The target was a NodB homology domain-containing protein from Mucorales fungi, and the sequence used may represent one domain of it. The site, formed by several loops and a short helical stretch, was addressed with a 122-residue nanobody (VHH).

Target sequence: MRSSFFIALAAVATAVSAAPLEKRAAAAKVITTCTVPGTIALTFDDGPYEYTWALAETLQKQGVVATFFINGQNWVDVNTQSVKTSAGTKTYKQVIKHVYDSGHQLASHTYSHLDLGGQSAATVKSEMQKLETIFQSTIGKIPTYMRPPSGSYDAATLQTLGELGYTAAVLWDIDSNDWRYSGISSLSNEQKNYKDVIEKDSKTNPRGHIALQHDVHQKTVEKLVPWVISYIKGKKTYKFVSVAECLGKTKNSAYRTKA

Starting nanobody: QVQLQESGGGLVQPGGSLRLSCAASGFTISGYEMSWVRQAPGEGREWVSSIGKNGDRQYYDDSVKGRFTIARDNVKNTLYLLMDSLKSDDTAVYYCTTLLKLSRTGKLEYVWGQGTQVTVSS

The predicted pose of the binder on its target:
């Protein structure tokens, strides 16, 4: 019997049979302004409220498309409350459907208007999905655009939103600051906030803009909005569009049909 | 009942300082944005400053920026306005205010204090 010993060369095989890395969904993109020149997206936060039904109709009748960032339980509880309208008493779910049917874009503003920066992924998910239930039951689809309450987010927030199917976290480049002045009769502050941005645009090739106000304030709906429409139409160089359209997309691209 | 009460106004020389307080009762200020508004004789109300729900954002009218500081103490249920480098143009009644959903009406309404007089004169 001959004993043969082999000196095995230990070749370190660097080819690790690794399972593919799990792909994460893309984080929601932060959007601060329009990409399409000569477009303005009027946006309204914190609704629906008692002014929202009439606002949606007035905008449509004036050929103005807008975007509404909706809460489920902020100024009203959308699941349990109703409001008197020109078309009779409506639930706030019916108000949301009316906004959609009037040609406007719907988007999410969280269920309870929670500041999302520093929140756990579970908390962010709960806030978004509670409101998705309302959108599914009212319009049969779920927005892919949202606005963080108070503009509050962090990188983890944007990643969680992306995993939920949100593609855009929409901020603004015109802040009316209407909420500061809604107890003051003069519009001069809100007008200045618009003029300080709009009057810097080229007369022949103006920039695009996303403008923030809140349809929960009577002065905003009854005074500010009519003035903004007249002011912008008077320039003759802007078109009122949804946020999706001001980014060069269709309104339909800002929704998904399944949770 | 819901009440806001301002204090700390008075007569001060130009360049002087004052600290205004606004004590809230009947509700907690936590979770609400709070504001200071002033009214000079014969003029309409003018926004001065606001502070966010968490106190992490402060906003100032250009005429007071760098001179006034807004602060909140949610434990004491009190809003503050620290006013430095006062000018004669700062002479006004100063009000604190917030927008609340009132349980009685179910509607959002501004709650106002009675105001505190600030007079800046030599």
């Amino acid at each position: 019997m001959r004993s043969s010993f082999f000196i095995a060369l230990a070749a370190v095989a660097t080819a690790v049979s690794a399972a593919p890395l799990e792909k994460r969904a893309a984080a929601a993109k932060v959007i601060t302004t329009c990409t399409v020149p000569g477009t303005i997206a009027l946006t309204f936060d914190d609704g629906p409220y008692e002014y929202t039904w009439a606002l949606a109709e007035t905008l449509q009748k004036q050929g103005v498309v807008a975007t509404f960032f909706i809460n489920g339980q902020n100024w009203v509880d959308v699941n349990t409350q109703s409001v008197k309208t020109s078309a009779g008493t409506k639930t706030y779910k019916q108000v949301i459907k009316h906004v959609y049917d009037s040609g406007h874009q719907l988007a999410s503003h969280t269920y309870s208007h929670l500041d999302l920066g520093g929140q756990s992924a579970a908390t962010v998910k709960s806030e978004m999905q509670k409101l998705e239930t309302i959108f599914q039951s009212t319009i049969g689809k779920i927005p892919t655009y949202m606005r963080p309450p108070s503009g509050s987010y962090d990188a983890a927030t944007l990643q969680t939103l992306g995993e939920l199917g949100y593609t855009a976290a929409v901020l603004w480049d015109i802040d009316s600051n209407d909420w500061r002045y809604s107890g003051i009769s003069s519009l001069s502050n809100e007008q200045k906030n618009y003029k300080d941005v709009i009057e810097k645009d080229s007369k022949t090739n103006p920039r695009g803009h996303i403008a923030l106000q809140h349809d929960v304030h009577q002065k905003t709906v009854e005074k500010l909005v009519p003035w903004v429409i007249s002011y912008i139409k008077g320039k003759k160089t802007y078109k009122f569009v949804s946020v999706a359209e001001c980014l060069g997309k269709t309104k339909n691209s800002a929704y998904r049909t399944k949770a | 009942q819901v009440q806001l009460q301002e204090s700390g106004g008075g007569l001060v020389q130009p360049g002087g300082s004052l600290r205004l307080s606004c004590a809230a009762s009947g509700f907690t200020i936590s979770g609400y944005e709070m504001s200071w508004v002033r009214q000079a004789p014969g003029e309409g109300r003018e926004w001065v400053s606001s502070i966010g729900k968490n106190g992490d954002r402060q906003y100032y009218d250009d005429s007071v920026k760098g001179r006034f500081t807004i602060a909140r103490d949610n434990v004491k249920n009190t809003l503050y306005l620290l006013m430095d480098s006062l000018k004669s143009d700062d002479t006004a009644v100063y009000y604190c205010t917030t927008l609340l959903k009132l349980s009685r009406t179910g509607k959002l309404e501004y709650v106002w204090g009675q105001g505190t007089q600030v007079t800046v004169s030599s």

All structures and outcomes below were computed rather than measured, so real binding may differ. Residues are numbered sequentially along each chain, not by an antibody scheme. Each step made substitutions in the parent sequence, meaning the best nanobody up to that point.

## Step 1: L99K

L99 in the binder's CDR3 rested against target W75. Changing it to lysine was predicted to be deleterious, and the parent sequence was retained. The variant could not be placed on the target with confidence. A charge may be poorly tolerated so close to the nonpolar face of W75.

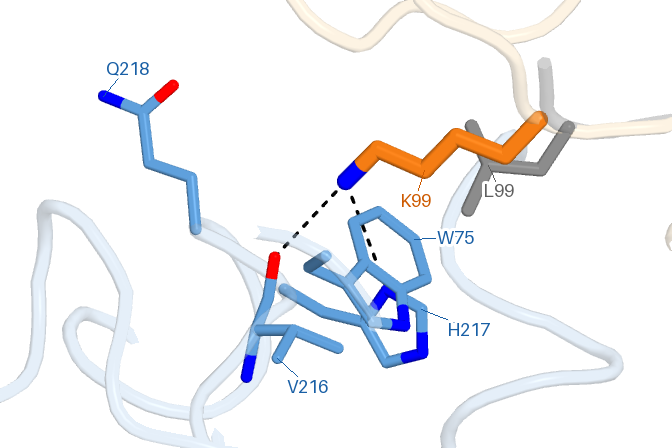
L99K near target W75, V216, H217 and Q218, with the old side chain in gray, the new one in orange and target residues in blue. Each close-up shows one of several predicted models, with close polar atoms joined by dashes; the text goes by what most predictions agree on, which may be fewer bonds.

## Step 2: Y110N

CDR3 residue Y110 lay against target S182 and G183, hydrogen bonding to S182 and to the backbone of W179 and G183. Y110N ranked far higher and became the parent sequence. Asparagine kept the bonds to S182 and G183 and the packing on G183, while binder D56 came near the like-charged target D115. The contacts alone did not explain the gain, although a short polar side chain may fit this loop more easily than a ring.

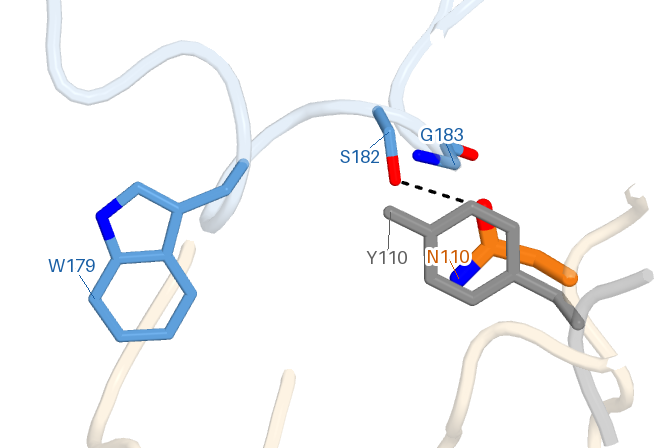
Y110N with target W179, S182 and G183.

## Step 3: L99F

In the new parent sequence, L99 only grazed target W75, S182 and H217. Phenylalanine was computed to be highly favorable and was carried forward. Its ring packed against W75, V216 and H217, suggesting that it filled a partly aromatic recess that leucine had left loosely occupied.

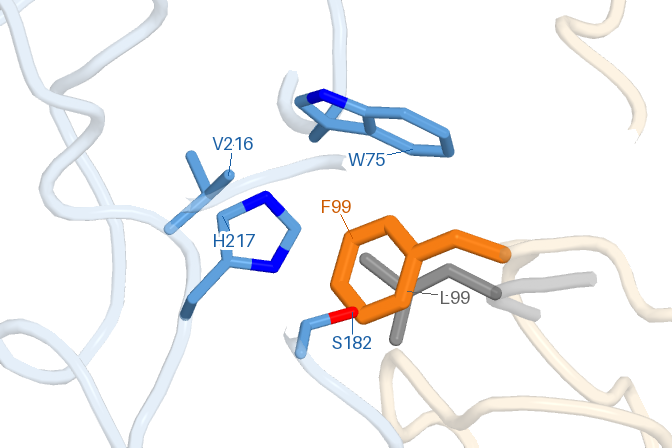
L99F with target W75, S182, V216 and H217.

## Step 4: E33T+S103P

E33 in CDR1 contacted target W179, whereas S103 in CDR3 had no stable partner on the target. The double substitution ranked far higher, and both changes entered the parent sequence. T33 still met W179, and P103 made no steady contact. Framework R45 gained packing on target I184, and the backbone hydrogen-bond partner of binder N110 shifted from G183 to S182. Removing a charge beside the tryptophan or stiffening CDR3 could have helped, but the two were not tested separately.

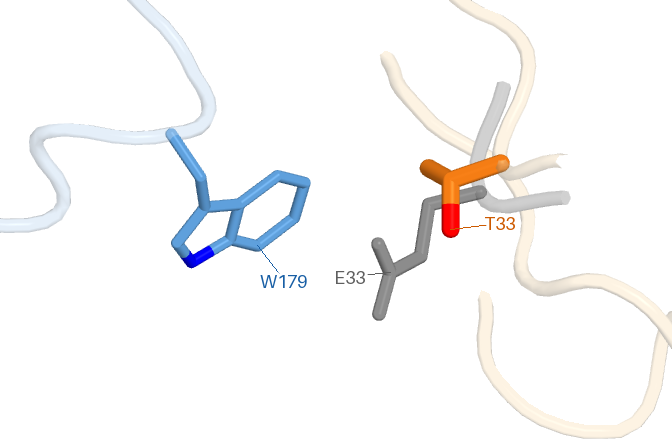
E33T beside target W179.

## Step 5: L100I

L100 in CDR3 made only glancing contact with target W75. The isoleucine substitution was predicted to be neutral and was not adopted. I100 was equally peripheral, which probably made the different branching unimportant.

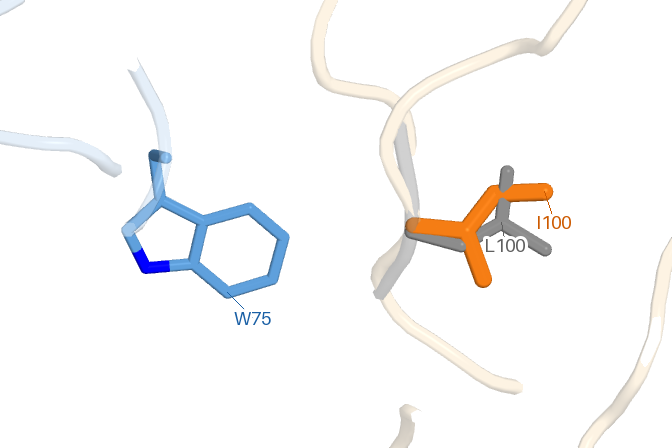
L100I beside target W75.

## Step 6: L108F

CDR3 residue L108 packed among target Y49, W75 and V216, with its backbone hydrogen bonded to Y49. L108F ranked far lower and was discarded. Phenylalanine preserved the Y49 and W75 contacts, but neither it nor binder F99 reached V216. Binder Y32 also lost its packing on W75, as did R45 on I184, though N110 regained its bond to G183. The larger ring probably displaced neighboring parts of the interface.

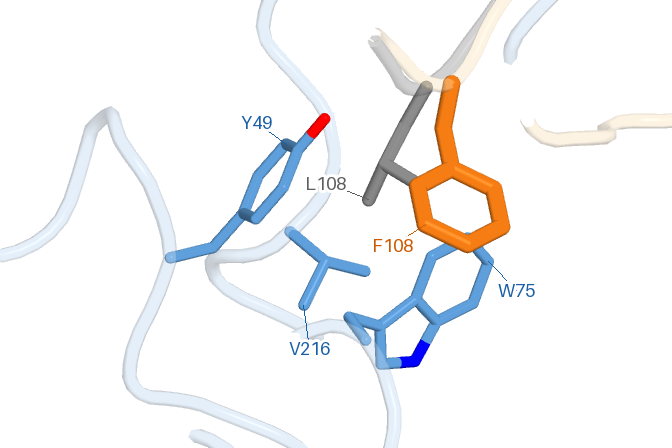
L108F with target Y49, W75 and V216.

## Step 7: R57S+N110F

R57 in CDR2 formed a salt bridge with target D115, while N110 hydrogen bonded to target S182 and lay against S182 and G183. The pair of substitutions was computed to be unfavorable, leaving the parent sequence unchanged. S57 had no steady contact, F110 kept the packing without the hydrogen bonds, and binder Y32 left W75. The loss of either polar interaction could have been responsible.

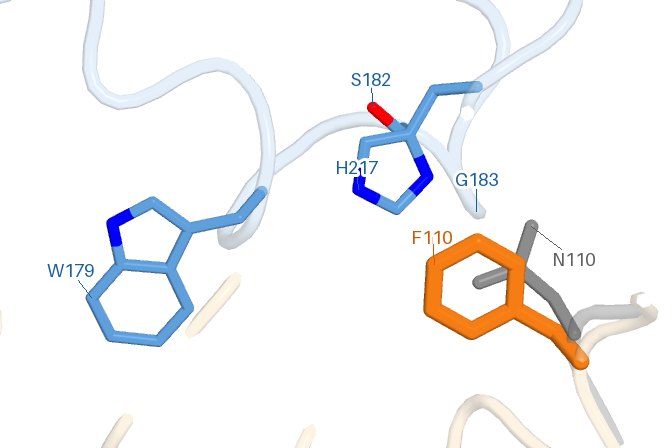
N110F with target W179, S182, G183 and H217.

## Step 8: Y59W+L100G

Y59 in CDR2 rested on target W179 and R180, and L100 brushed target W75. This variant ranked lower and was set aside. W59 and G100 had the same partners as their predecessors, but binder Y32 and F99 lost their packing on W75, and N110 lost its bond to the S182 backbone. Glycine may have loosened CDR3, or the bulkier tryptophan may have shifted the nanobody.

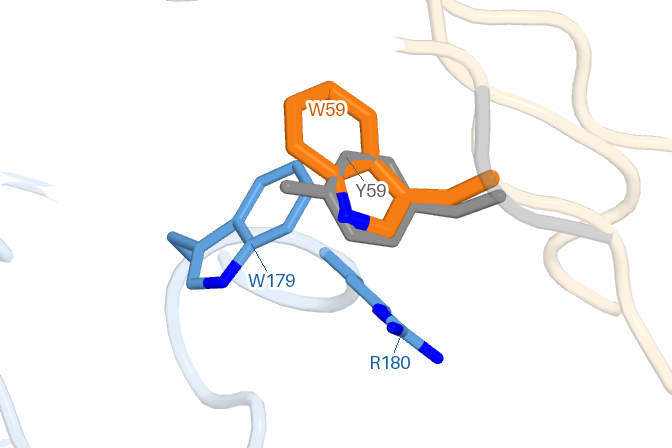
Y59W with target W179 and R180.

## Step 9: G106Y

G106 in CDR3 lay just within reach of target Y49. With tyrosine there, the ranking was essentially unchanged, so the parent sequence stayed. Y106 found no lasting contact, suggesting that the position had room for a ring but offered it no partner.

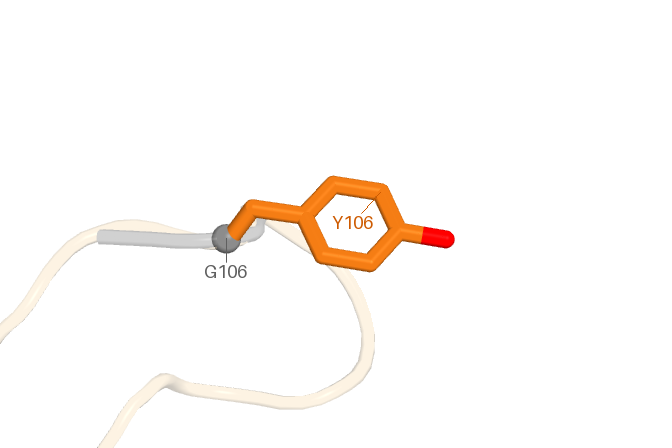
G106Y, with no target residue near enough to be drawn.

## Step 10: Y32D+R57W

Y32 in CDR1 packed against target W75, and R57 paired with target D115. Together, the substitutions were predicted to be deleterious and were not kept. D32 made no stable contact, and W57 lay against target W179 instead. The new aromatic contact apparently did not offset the combined loss of the salt bridge and the tyrosine packing.

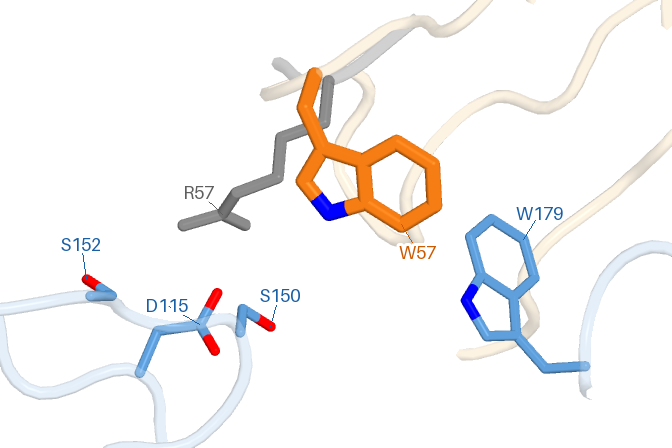
R57W with target D115, S150, S152 and W179.

## Step 11: K101T+K107Y

In CDR3, K101 lay along target W75 and hydrogen bonded to its backbone, while K107 formed a salt bridge with target E50. Replacing both lysines was computed to be highly unfavorable, and the parent sequence was retained. No reliable binding geometry emerged. Threonine was probably too short to stand in for K101, and tyrosine could not supply a positive charge for E50, but their separate effects were unresolved.

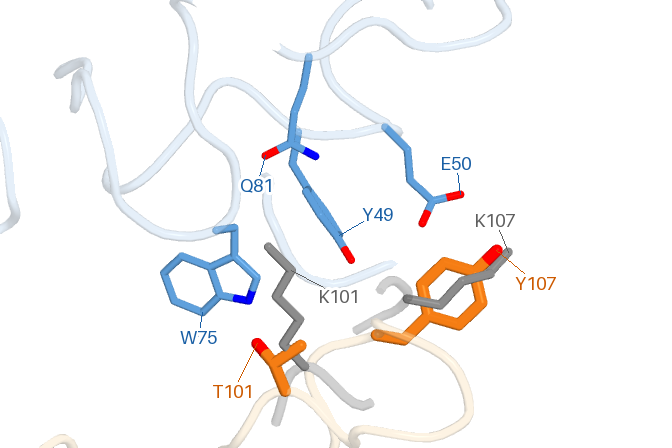
K101T+K107Y with target Y49, E50, W75 and Q81.

## Step 12: N110Q

Binder N110 bonded to both the side chain and backbone of target S182 and packed against S182 and G183. Glutamine, one methylene longer, ranked far lower and was rejected. Q110 made only a hydrogen bond to the G183 backbone. Framework V37 and R45 lost contact with target I184, and Y32 with W75. The loop thus appeared to favor an amide held at asparagine's shorter reach.

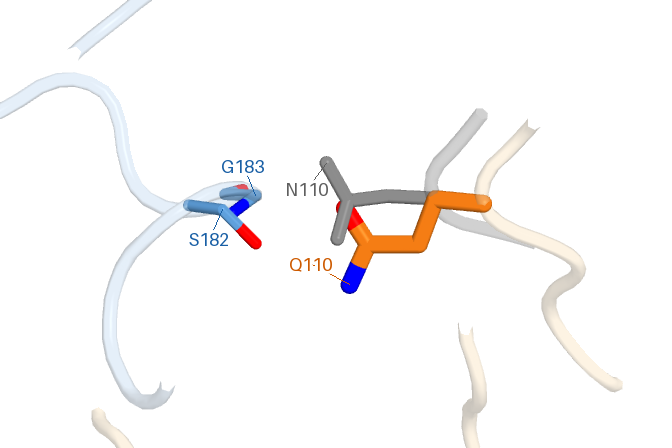
N110Q with target S182 and G183.

## Step 13: K101N+K107Y

The binder lysines that engaged target W75 and E50 were substituted again, now with asparagine at 101. The prediction was strongly deleterious, so both lysines stayed. The complex was too uncertain for contacts to be assigned. Because this variant shared K107Y with step 11, loss of the E50 salt bridge could explain both results, although position 101 may also have contributed.

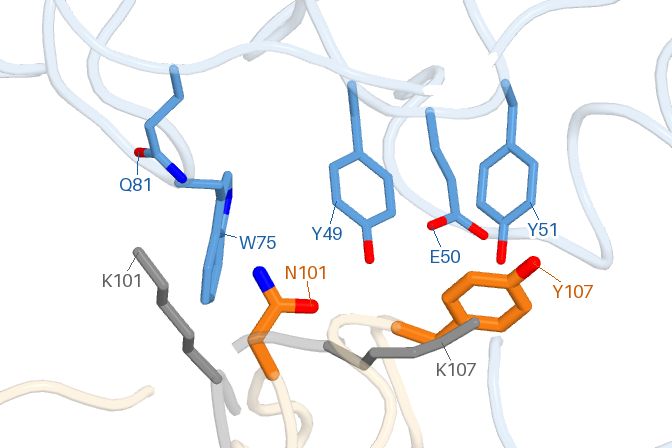
K101N+K107Y laid onto the parent sequence's pose, with target Y49, E50, Y51, W75 and Q81.

## Step 14: F99L

Binder F99 contacted target W75, V216 and H217. Reversion to leucine ranked far lower, and phenylalanine was kept. L99 merely skimmed W75, S182 and H217, and binder Y32, R45 and Y59 lost their packing on target W75, I184 and R180, respectively. In agreement with step 3, the ring seemed to fill the recess and help seat the wider interface.

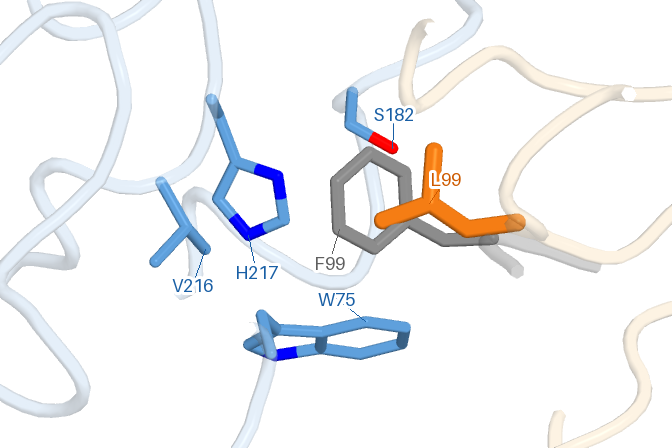
F99L with target W75, S182, V216 and H217.

## Step 15: L108W

Binder L108, which sat against target Y49, W75 and V216, was replaced with tryptophan. The substitution was computed to be very unfavorable and was dropped. W108 packed against Y49 and W75 and hydrogen bonded to the W75 backbone, but lost V216 and the backbone bond to Y49. Binder K101 gave up its own bond to W75, Y32 left W75, and F99 left V216. As with phenylalanine, the ring was probably too bulky for the space.

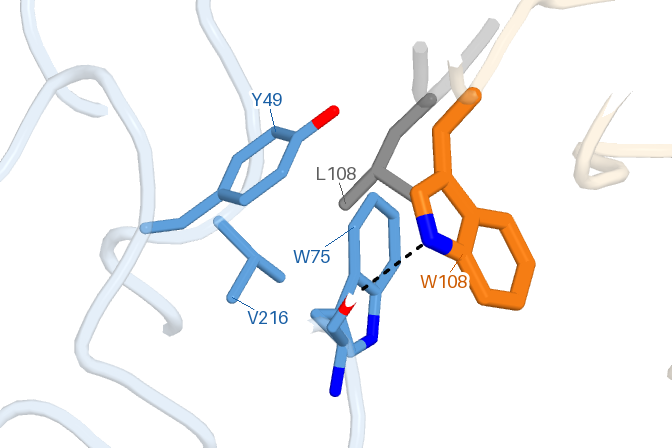
L108W with target Y49, W75 and V216.

## Resulting design and preferences of the site

The best design was the parent sequence established in step 4, carrying E33T+L99F+S103P+Y110N. It ranked far higher than the starting nanobody, and its interface was predicted with confidence.

Final sequence: QVQLQESGGGLVQPGGSLRLSCAASGFTISGYTMSWVRQAPGEGREWVSSIGKNGDRQYYDDSVKGRFTIARDNVKNTLYLLMDSLKSDDTAVYYCTTFLKLPRTGKLENVWGQGTQVTVSS

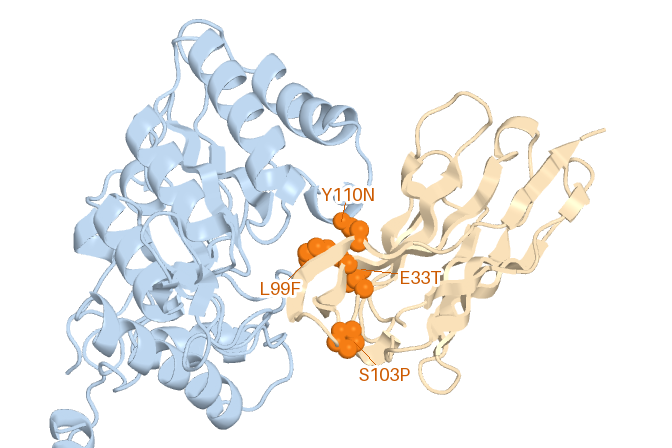
The final complex, with the target in pale blue, the binder in pale orange and side chains that differ from the start as orange spheres.

The predictions favored closely fitted hydrophobic packing around target W75 and V216, with phenylalanine at binder position 99 and leucine at 108. At the target's S182–G183 loop, they favored the short amide of asparagine at 110. Single substitutions supported all three preferences.

Evidence from paired substitutions was less specific. It favored keeping binder R57 and K107 opposite target D115 and E50, and Y32 and K101 against W75, as well as adopting T33 and P103 together. In the model, binder T33, W47, S50 and Y59 covered the helical target residues W179–Y181, while V37 and R45 met I184.

Isoleucine at 100 and tyrosine at 106 were tolerated without predicted benefit. The predictions argued against lysine or leucine at 99, bulky aromatics at 108, longer side chains at 110, and removal of the lysines at 101 and 107 together.